# Shaping an antibody against a DUF4258 protein

A lysine stood out on one strand of the target, a DUF4258 domain-containing protein from Sphingobacteriaceae, offering an antibody Fv a positive charge beside hydrophobic side chains.

Target sequence: MDFIFSNHALQQINLRNISSKTVERIMENTDQILKQENKLIYQSLIRGDDKDYLIRIFVNHLVDPAVIITAYKTSKINKYL

Starting antibody: VH: DVQLQESGPSLVKPSQTLSLTCSVTGDASRMVFWSWIRKFPGNRLEYMGYVDLLGKTNYNPSLKSRISITRDTSKNQYYLDLNSVTTEDTATYYCANLYKGYWGQGTLVTVSA VL: DIVLTQSPATLSVTPGNSVSLSCRASQSIDGVIHWYQQKSHESPRLLIKYLLHRVSGIPSRFRGRGRGTRFRLSINSVETEDFGMYFCQQSNSYPWTFGGGTKLEIK

The predicted pose of the binder on its target:
Amino acid sequence: MDFIFSNHALQQINLRNISSKTVERIMENTDQILKQENKLIYQSLIRGDDKDYLIRIFVNHLVDPAVIITAYKTSKINKYL
Amino acid sequence: DVQLQESGPSLVKPSQTLSLTCSVTGDASRMVFWSWIRKFPGNRLEYMGYVDLLGKTNYNPSLKSRISITRDTSKNQYYLDLNSVTTEDTATYYCANLYKGYWGQGTLVTVSA
Amino acid sequence: DIVLTQSPATLSVTPGNSVSLSCRASQSIDGVIHWYQQKSHESPRLLIKYLLHRVSGIPSRFRGRGRGTRFRLSINSVETEDFGMYFCQQSNSYPWTFGGGTKLEIK
């Protein structure tokens, strides 16, 4: 499975303290995939130091290779289940 | 590794309730919903519905008045109940996690007088 | 309900040749299409999810493509282990639906 990071995605994960290796691991084996408009959200629960958080990765799957648009993490896990 | 296993009766009489159990073993911590799918004679597949981590369900409208999918998280078990069966409900029944691509081996249920 | 029409119903191929299996949706499904292989007496095996995402462990000779309502599964240089049934499935709109299948068999 081939995907690439957009420049925006690389900037955002750096600012948000999400390693590109973590994003790649989630892309390979994610807990859930949701659809929003014409893009996908790959999301997985990750254990942090004090608590769990959800990493959400936004993907344009309609181009080949697929493009990772952005990613963020949130402690509001139930909101996005 | 995660394994899914269907269990229940292989023969059910018309008008009765078909009840199946999906038992999940292994590390299921990353699975967020569980589905039931059935395969009719002649290779037609039908998505029946799911239950998620929060206990929320979504059912195929063609089954809405007859189907119930429930769970017991303490046992890692997920249940299918299909009421008022007819011979047209004869199929191989699968439980699955469609995001991960995990499927049970399937169980054939025959509905016959 | 979204109807998925797979063609051909049966496809005969000599190992080593390449094939393309068709799945057409009755309306747009935004690339939310999945492909399964099922051999006799086995459970379905997920090959490709969400148009392009090949599942871990699936050989690279399997590729998904398409847009709008027209989708294909390509198998380059078919191997003897690839014979069996292939199904497409959409999860864009409820109820989620499967295609009728294509049987891939040895020529």
């Amino acid at each position: 499975m081939d995907f690439i990071f957009s420049n925006h995605a690389l900037q955002q994960i750096n600012l948000r303290n999400i390693s590109s290796k973590t994003v790649e691991r989630i892309m390979e084996n994610t807990d859930q995939i949701l659809k929003q408009e014409n893009k996908l959200i790959y999301q997985s629960l990750i254990r942090g130091d004090d608590k769990d958080y959800l990493i959400r990765i936004f993907v344009n799957h309609l181009v080949d290779p697929a493009v990772i648009i952005t990613a963020y993490k949130t402690s509001k896990i139930n909101k996005y289940l | 590794d995660v394994q899914l296993q269907e269990s229940g009766p292989s023969l059910v009489k018309p008008s009765q309730t078909l009840s199946l159990t999906c038992s999940v073993t292994g590390d299921a911590s990353r699975m967020v919903f569980w589905s039931w799918i059935r395969k009719f004679p002649g290779n037609r597949l039908e998505y029946m519905g799911y239950v998620d981590l929060l206990g929320k369900t979504n059912y195929n409208p063609s089954l809405k008045s007859r189907i119930s999918i429930t769970r017991d998280t303490s046992k890692n078990q997920y249940y299918l109940d299909l009421n008022s069966v007819t011979t047209e409900d004869t199929a191989t029944y699968y439980c699955a996690n469609l995001y991960k691509g995990y499927w049970g081996q399937g169980t054939l249920v025959t509905v016959s007088a | 309900d979204i109807v998925l029409t797979q063609s051909p119903a049966t496809l005969s191929v000599t190992p080593g040749n390449s094939v393309s299996l068709s799945c057409r949706a009755s309306q747009s499904i935004d690339g939310v299409i999945h492909w399964y292989q099922q051999k006799s007496h086995e459970s379905p095996r997920l090959l490709i999810k969400y148009l392009l995402h090949r599942v871990s462990g699936i050989p690279s000779r399997f590729r998904g493509r398409g847009r709008g309502t027209r989708f294909r599964l390509s198998i380059n240089s078919v191997e003897t282990e690839d014979f069996g049934m292939y199904f497409c499935q959409q999860s864009n709109s409820y109820p989620w639906t499967f295609g009728g299948g294509t049987k891939l068999e040895i020529k």

All structures here were predicted, and every binding outcome was computed from them rather than measured. Numbering runs sequentially along each chain. Antibody residues are marked heavy or light, and unmarked residues belong to the target.

Initially, that lysine, Lys35, met light Asp30, Val32 and Asn92. Heavy Tyr99 and light Tyr50 lay against Ile33, while heavy Leu54 reached Leu81. Each mutant was built from and compared with the template, the best design so far.

## The heavy CDR3 and both CDR2 loops

Heavy L53F + Y99E + K100Y + light R54M underperformed in silico. Heavy Tyr99 had rested on Gln32 and Ile33 and hydrogen-bonded to the Ile33 backbone, whereas glutamate made no lasting contact. Heavy Tyr100 exchanged the lysine's bonds to Asn29 and Thr30 for bonds to Asp31, apparently too little compensation.

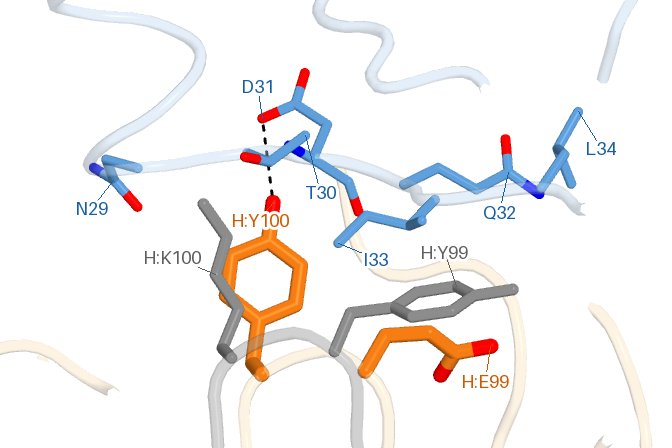
Heavy K100Y + Y99E near Asn29, Asp31 and Ile33, with old side chains gray, new ones orange and target residues blue. Dashes in these pictures mark polar contacts in a single prediction; the text follows the consensus of the predictions, so the two can differ.

Heavy Y99K + K100R + light G31V + R54T was predicted to bind far worse. No reliable complex emerged. Removing the heavy Tyr99 ring was a plausible cause, though valine may also have crowded His61 and Leu62, which light Gly31 had grazed.

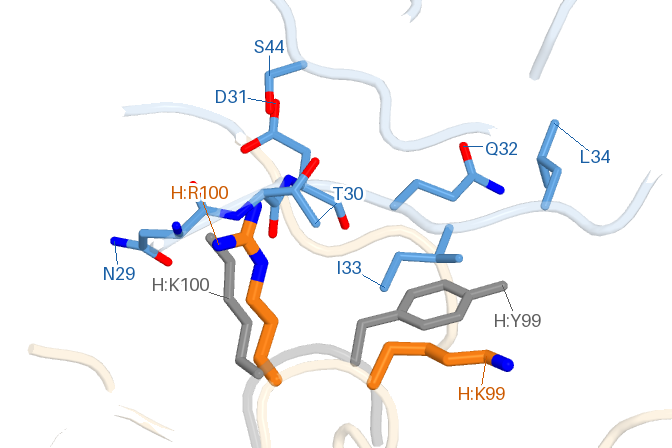
Heavy K100R + Y99K laid onto the template's pose, near Asn29, Gln32 and Ile33.

Predicted binding worsened with heavy D52N + K56N + light V32M + L52R. Light Met32 lay against Leu40 where valine had met Lys35, and light Arg52 gave up leucine's contact with Asp64 without forming a salt bridge. The antibody also shifted, separating heavy Arg30 from Asp31. An opposite charge nearby evidently did not guarantee pairing.

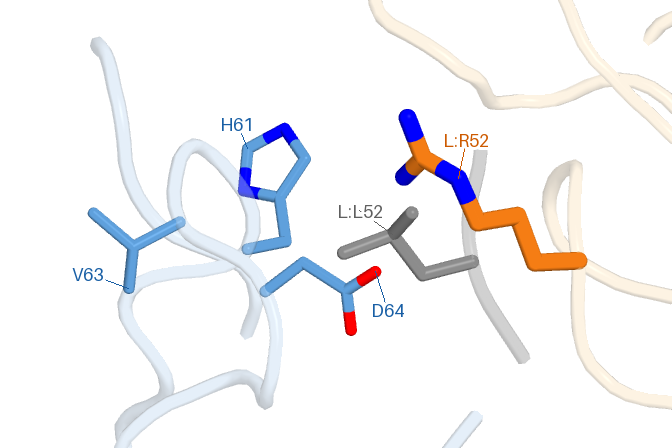
Light L52R with His61, Val63 and Asp64.

## The heavy chain's rim

Heavy A28S + G101D outperformed in silico and became the template. Neither position held the target before or after. Elsewhere, heavy Leu53 gained contact with Leu81, heavy Leu54 with Asn78, and heavy Lys56 with the Leu81 backbone, while some packing along Asp31 to Ile33 disappeared. The effect was probably indirect, perhaps through loop shape.

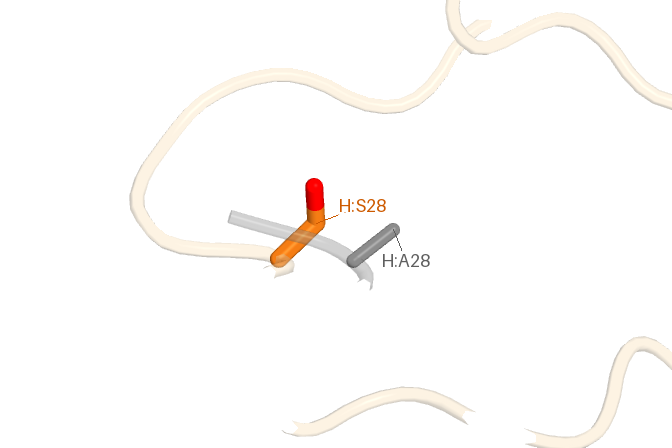
Heavy A28S, with no target residue close enough to draw.

## Around Met1, Ile33 and Leu40

Light V32H + K49M + Y50W + N92Q underperformed badly in silico. In the template, light Tyr50 nestled among Met1, Ile33, Leu40 and His61, with light Val32 close by. Enlarging both may have overfilled this space, but the mutant could not be placed reliably enough to tell.

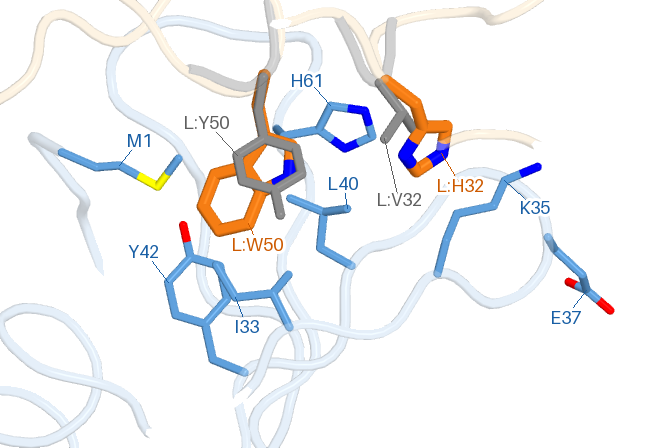
Light Y50W + V32H overlaid on the template's pose, near Ile33, Lys35, Leu40 and His61.

Much worse binding was predicted for heavy Y99S + light K49Q + H53M + R54M. Heavy Ser99 only skimmed the strand that tyrosine had gripped. Light His53 had touched Met1, Asp64 and Ala66 and bonded to the His61 backbone; methionine settled against Tyr42 and His61 without that bond. Both chains thus lost a likely anchor.

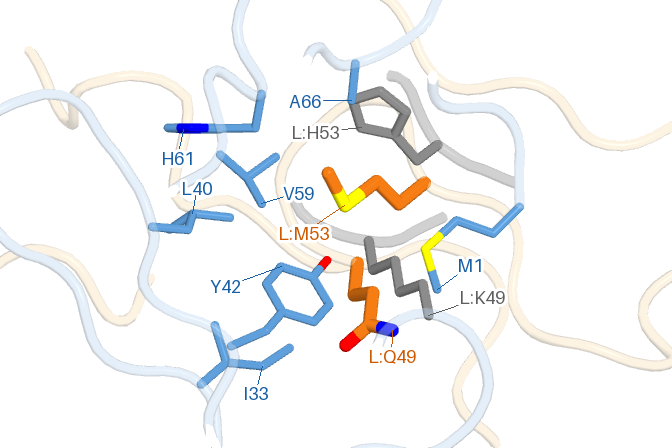
Light H53M + K49Q among Met1, Ile33, Tyr42 and His61.

## The Leu62 loop, Lys35 and the target's tail

Heavy L54K + light L52K was predicted to bind much worse, and its placement was uncertain. Heavy Leu54 had covered Asn78 and Leu81, and light Leu52 had lain along Leu62, Val63 and Asp64. Burying a charge costs favorable interactions with water, so lysine probably suited one or both patches poorly.

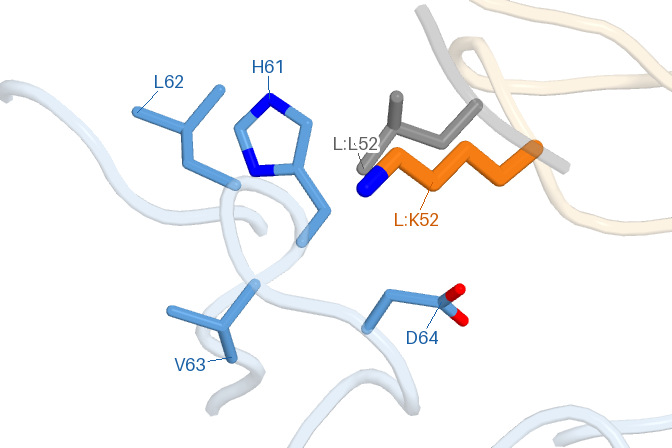
Light L52K beside Leu62, Val63 and Asp64.

The mutant light L52F + N92E underperformed the template in silico. Light Phe52 kept leucine's partners, and light Glu92 replaced a hydrogen bond to Lys35 with a salt bridge. These reasonable-looking contacts did not explain the decline.

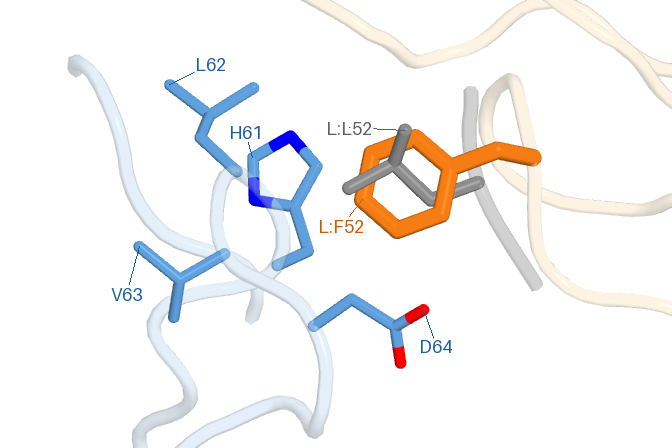
Light L52F next to Leu62, Val63 and Asp64.

Heavy D52N + light V32M + L52F + N92E was predicted to bind better, and all four mutations were carried forward. Light Met32 pressed against Lys35 and Leu40, which valine had only brushed, while heavy Asn52 stayed marginal at Leu81. Light Phe52 and Glu92 again met the Leu62 loop and Lys35, although the heavy Arg30 salt bridge and the bond from heavy Tyr99 to Ile33 were lost.

Only heavy D52N + light V32M separated this mutant from the previous one, and methionine's longer reach offered the most visible explanation. Yet the same pair had appeared in an underperforming mutant with heavy K56N + light L52R, so context seemed to matter.

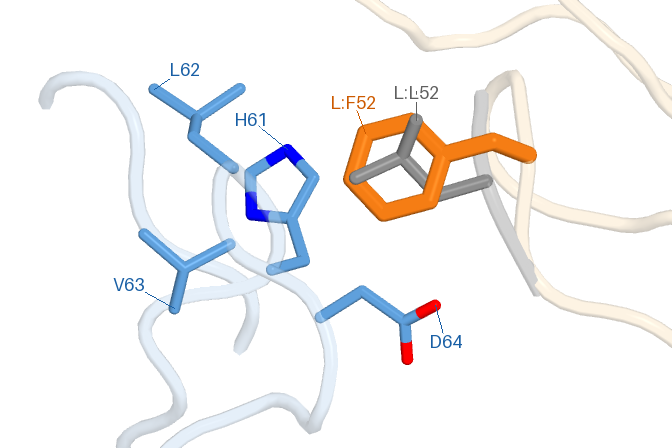
Light L52F with the target loop from His61 to Asp64.

## The Asp31 to Lys35 strand and its surroundings

Heavy S29L + Y99K + light H53R + E92I fell far below the template in predicted binding. No dependable arrangement was found. The mutations removed the heavy Tyr99 ring, the light histidine that bonded to His61, and the light glutamate that paired with Lys35. Any of these could have mattered.

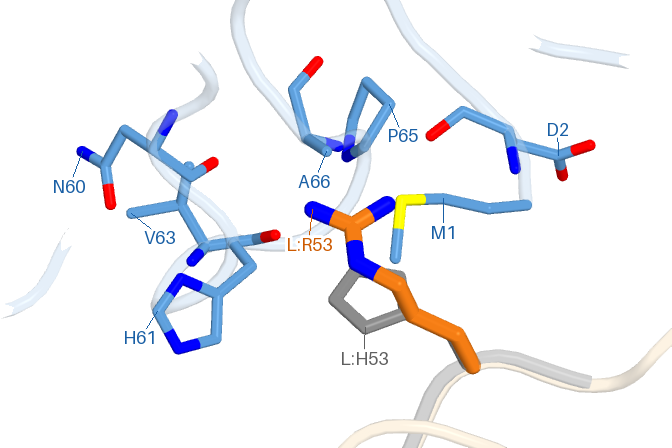
Light H53R superimposed on the template's pose, near Met1, His61 and Ala66.

With heavy Y99N + light M32N + Y50M + E92N, the antibody underperformed by a wide margin in silico. Light Met50 kept tyrosine's partners, but heavy Asn99 and light Asn32 traded packing for hydrogen bonds to the Asp31 backbone and His61, respectively. Light Asn92 reduced a salt bridge to a hydrogen bond. Small polar groups seemed poor substitutes for broad contact.

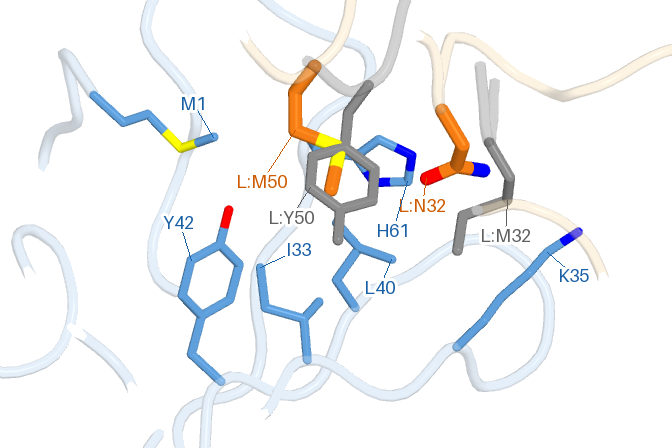
Light Y50M + M32N around Ile33, Lys35, Leu40 and His61.

Heavy L53K + light S91T left predicted binding about unchanged and was not kept. Heavy residue 53 merely grazed Leu45 as either leucine or lysine, and light residue 91 made no stable contact in either form. Such slight involvement probably explained the tolerance.

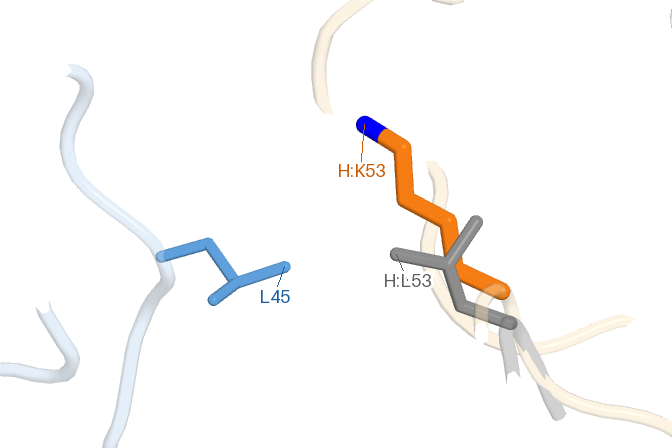
Heavy L53K near Leu45.

Heavy V32K + light Y50M underperformed sharply in silico. Heavy Lys32 formed a salt bridge with Asp31 but exchanged Leu81 for Leu45. Light Met50 kept Leu40 while losing Met1 and Ile33, and light His53 lost its bond to His61. Methionine had held those partners in an earlier mutant, suggesting that it filled this space less dependably than a rigid ring.

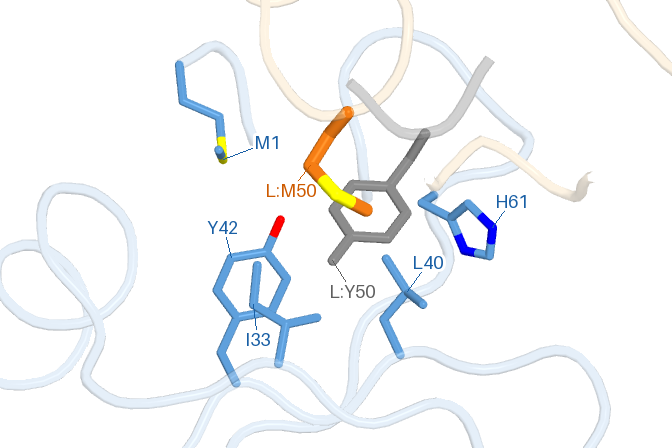
Light Y50M among Met1, Ile33 and Leu40.

Predicted binding was far worse for heavy L54A + Y99L, which gave no trustworthy complex. Alanine presumably fell short of Asn78 and Leu81, while leucine lacked the flat ring that had covered Asp31, Gln32 and Ile33. Staying hydrophobic at both positions was not enough.

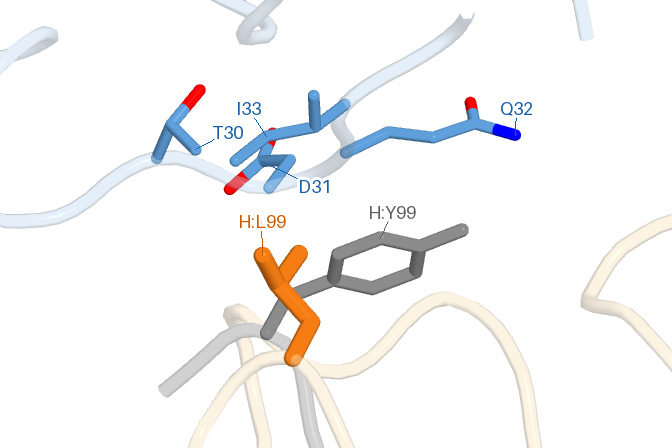
Heavy Y99L beside Asp31, Gln32 and Ile33.

Heavy V32I + F33Y + light D30S + F52M greatly underperformed in silico. Heavy Ile32 and light Met52 preserved their predecessors' contacts, and heavy Tyr33 added a hydrogen bond to Gln32. The clearest loss was the salt bridge from light Asp30 to Lys35, making serine the leading suspect, though it was not tested alone.

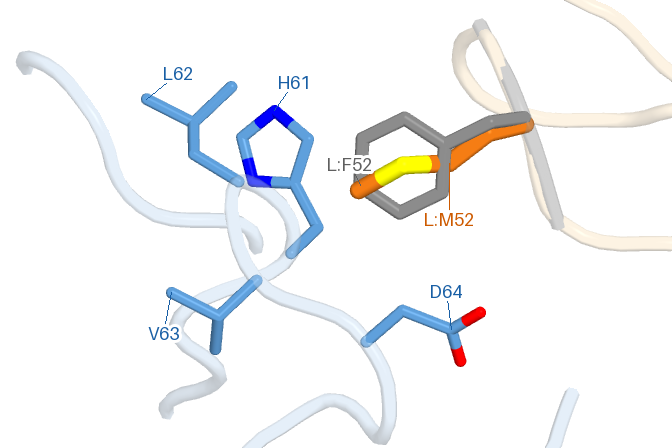
Light F52M alongside Leu62, Val63 and Asp64.

The combination heavy N52H + L53W + Y99H + light Y50A was predicted to bind far worse. Heavy Trp53 spread across Leu45, Arg47, Asp52 and Ile77. However, heavy His99 no longer reached Ile33, and light Ala50 lost Met1 and Leu40. New contact at the edge apparently could not offset a thinner center.

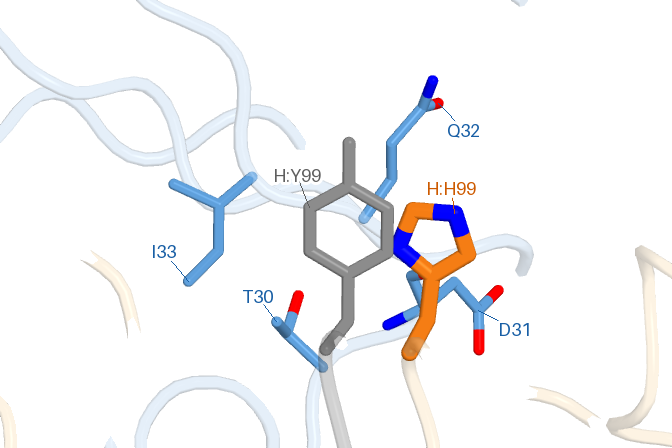
Heavy Y99H near Asp31, Gln32 and Ile33.

## The heavy CDR1 and the light framework

Heavy R30V + K56Q roughly matched the template in silico and was not adopted. Heavy Arg30, already without its salt bridge, had leaned on Leu45, whereas valine only brushed Asp31. Heavy Gln56 remained at the fringe of Leu81, like lysine. Neither positive charge appeared essential.

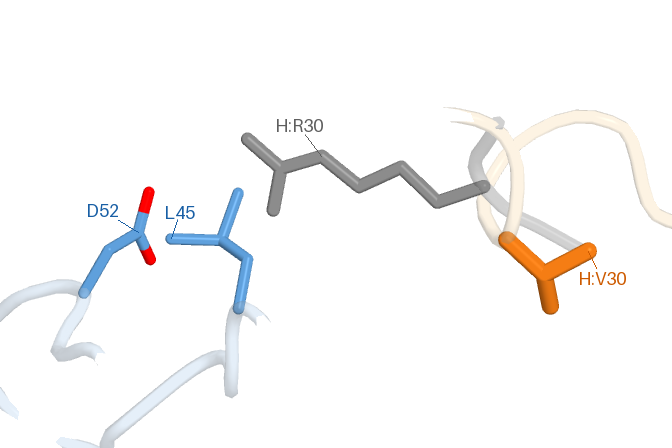
Heavy R30V with the target's Leu45 and Asp52.

Heavy S29G + light K49M outperformed in silico and was carried forward. Light Met49 lay against Met1 as lysine had, plausibly a better match because it brought no charge to a nonpolar neighbor. Heavy residue 29 remained off the target, but glycine may have relaxed its loop. Elsewhere, heavy Asn52 gained a hydrogen bond to the Leu81 backbone as heavy Val32 left that residue. Neither mutation was isolated, and light K49M had earlier appeared in a much poorer combination.

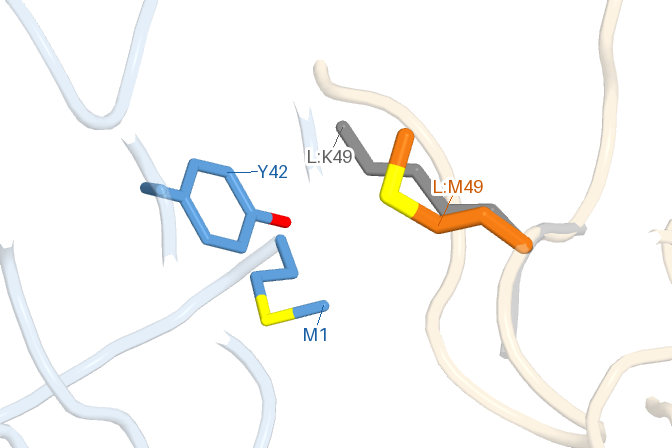
Light K49M beside Met1 and Tyr42.

## The whole interface

That mutant was the best overall, predicted to bind far better than the starting antibody, with a confidently modelled interface. It carried heavy A28S + S29G + D52N + G101D and light V32M + K49M + L52F + N92E.

Final antibody: VH: DVQLQESGPSLVKPSQTLSLTCSVTGDSGRMVFWSWIRKFPGNRLEYMGYVNLLGKTNYNPSLKSRISITRDTSKNQYYLDLNSVTTEDTATYYCANLYKDYWGQGTLVTVSA VL: DIVLTQSPATLSVTPGNSVSLSCRASQSIDGMIHWYQQKSHESPRLLIMYLFHRVSGIPSRFRGRGRGTRFRLSINSVETEDFGMYFCQQSESYPWTFGGGTKLEIK

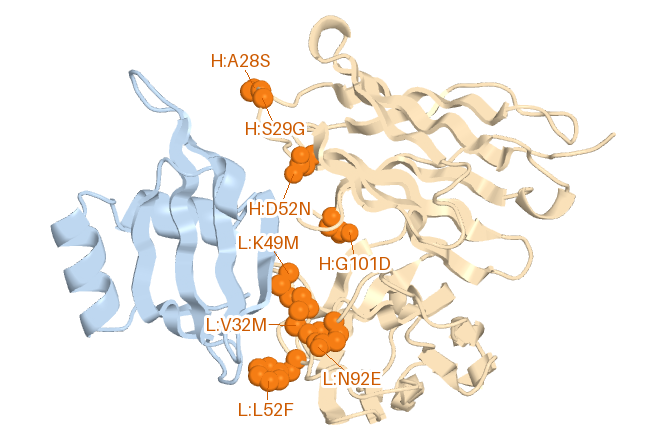
The final complex, with the target pale blue, the antibody pale orange and side chains that differ from the start as orange spheres.

The predictions favored tyrosines at heavy 99 and light 50, covering Ile33 and its neighbors. Every mutant replacing either fared worse, although each carried other mutations too. Around Lys35, they favored acidic light Asp30 and Glu92 together with light Met32, whose long nonpolar side chain also reached Leu40.

The preferred flanks were largely hydrophobic: light Met49 on Met1, light Phe52 along the Leu62 loop, and heavy Leu54 on Asn78 and Leu81. Light His53 and heavy Asn52 and Lys100 added hydrogen bonds to the target's backbone. Heavy positions 30, 53 and 56 and light 91 tolerated some change.

The predictions argued against shrinking the central rings, putting positive charge at light 52 or heavy 54, removing the acidic partners of Lys35, or sacrificing central packing for a new polar or peripheral contact.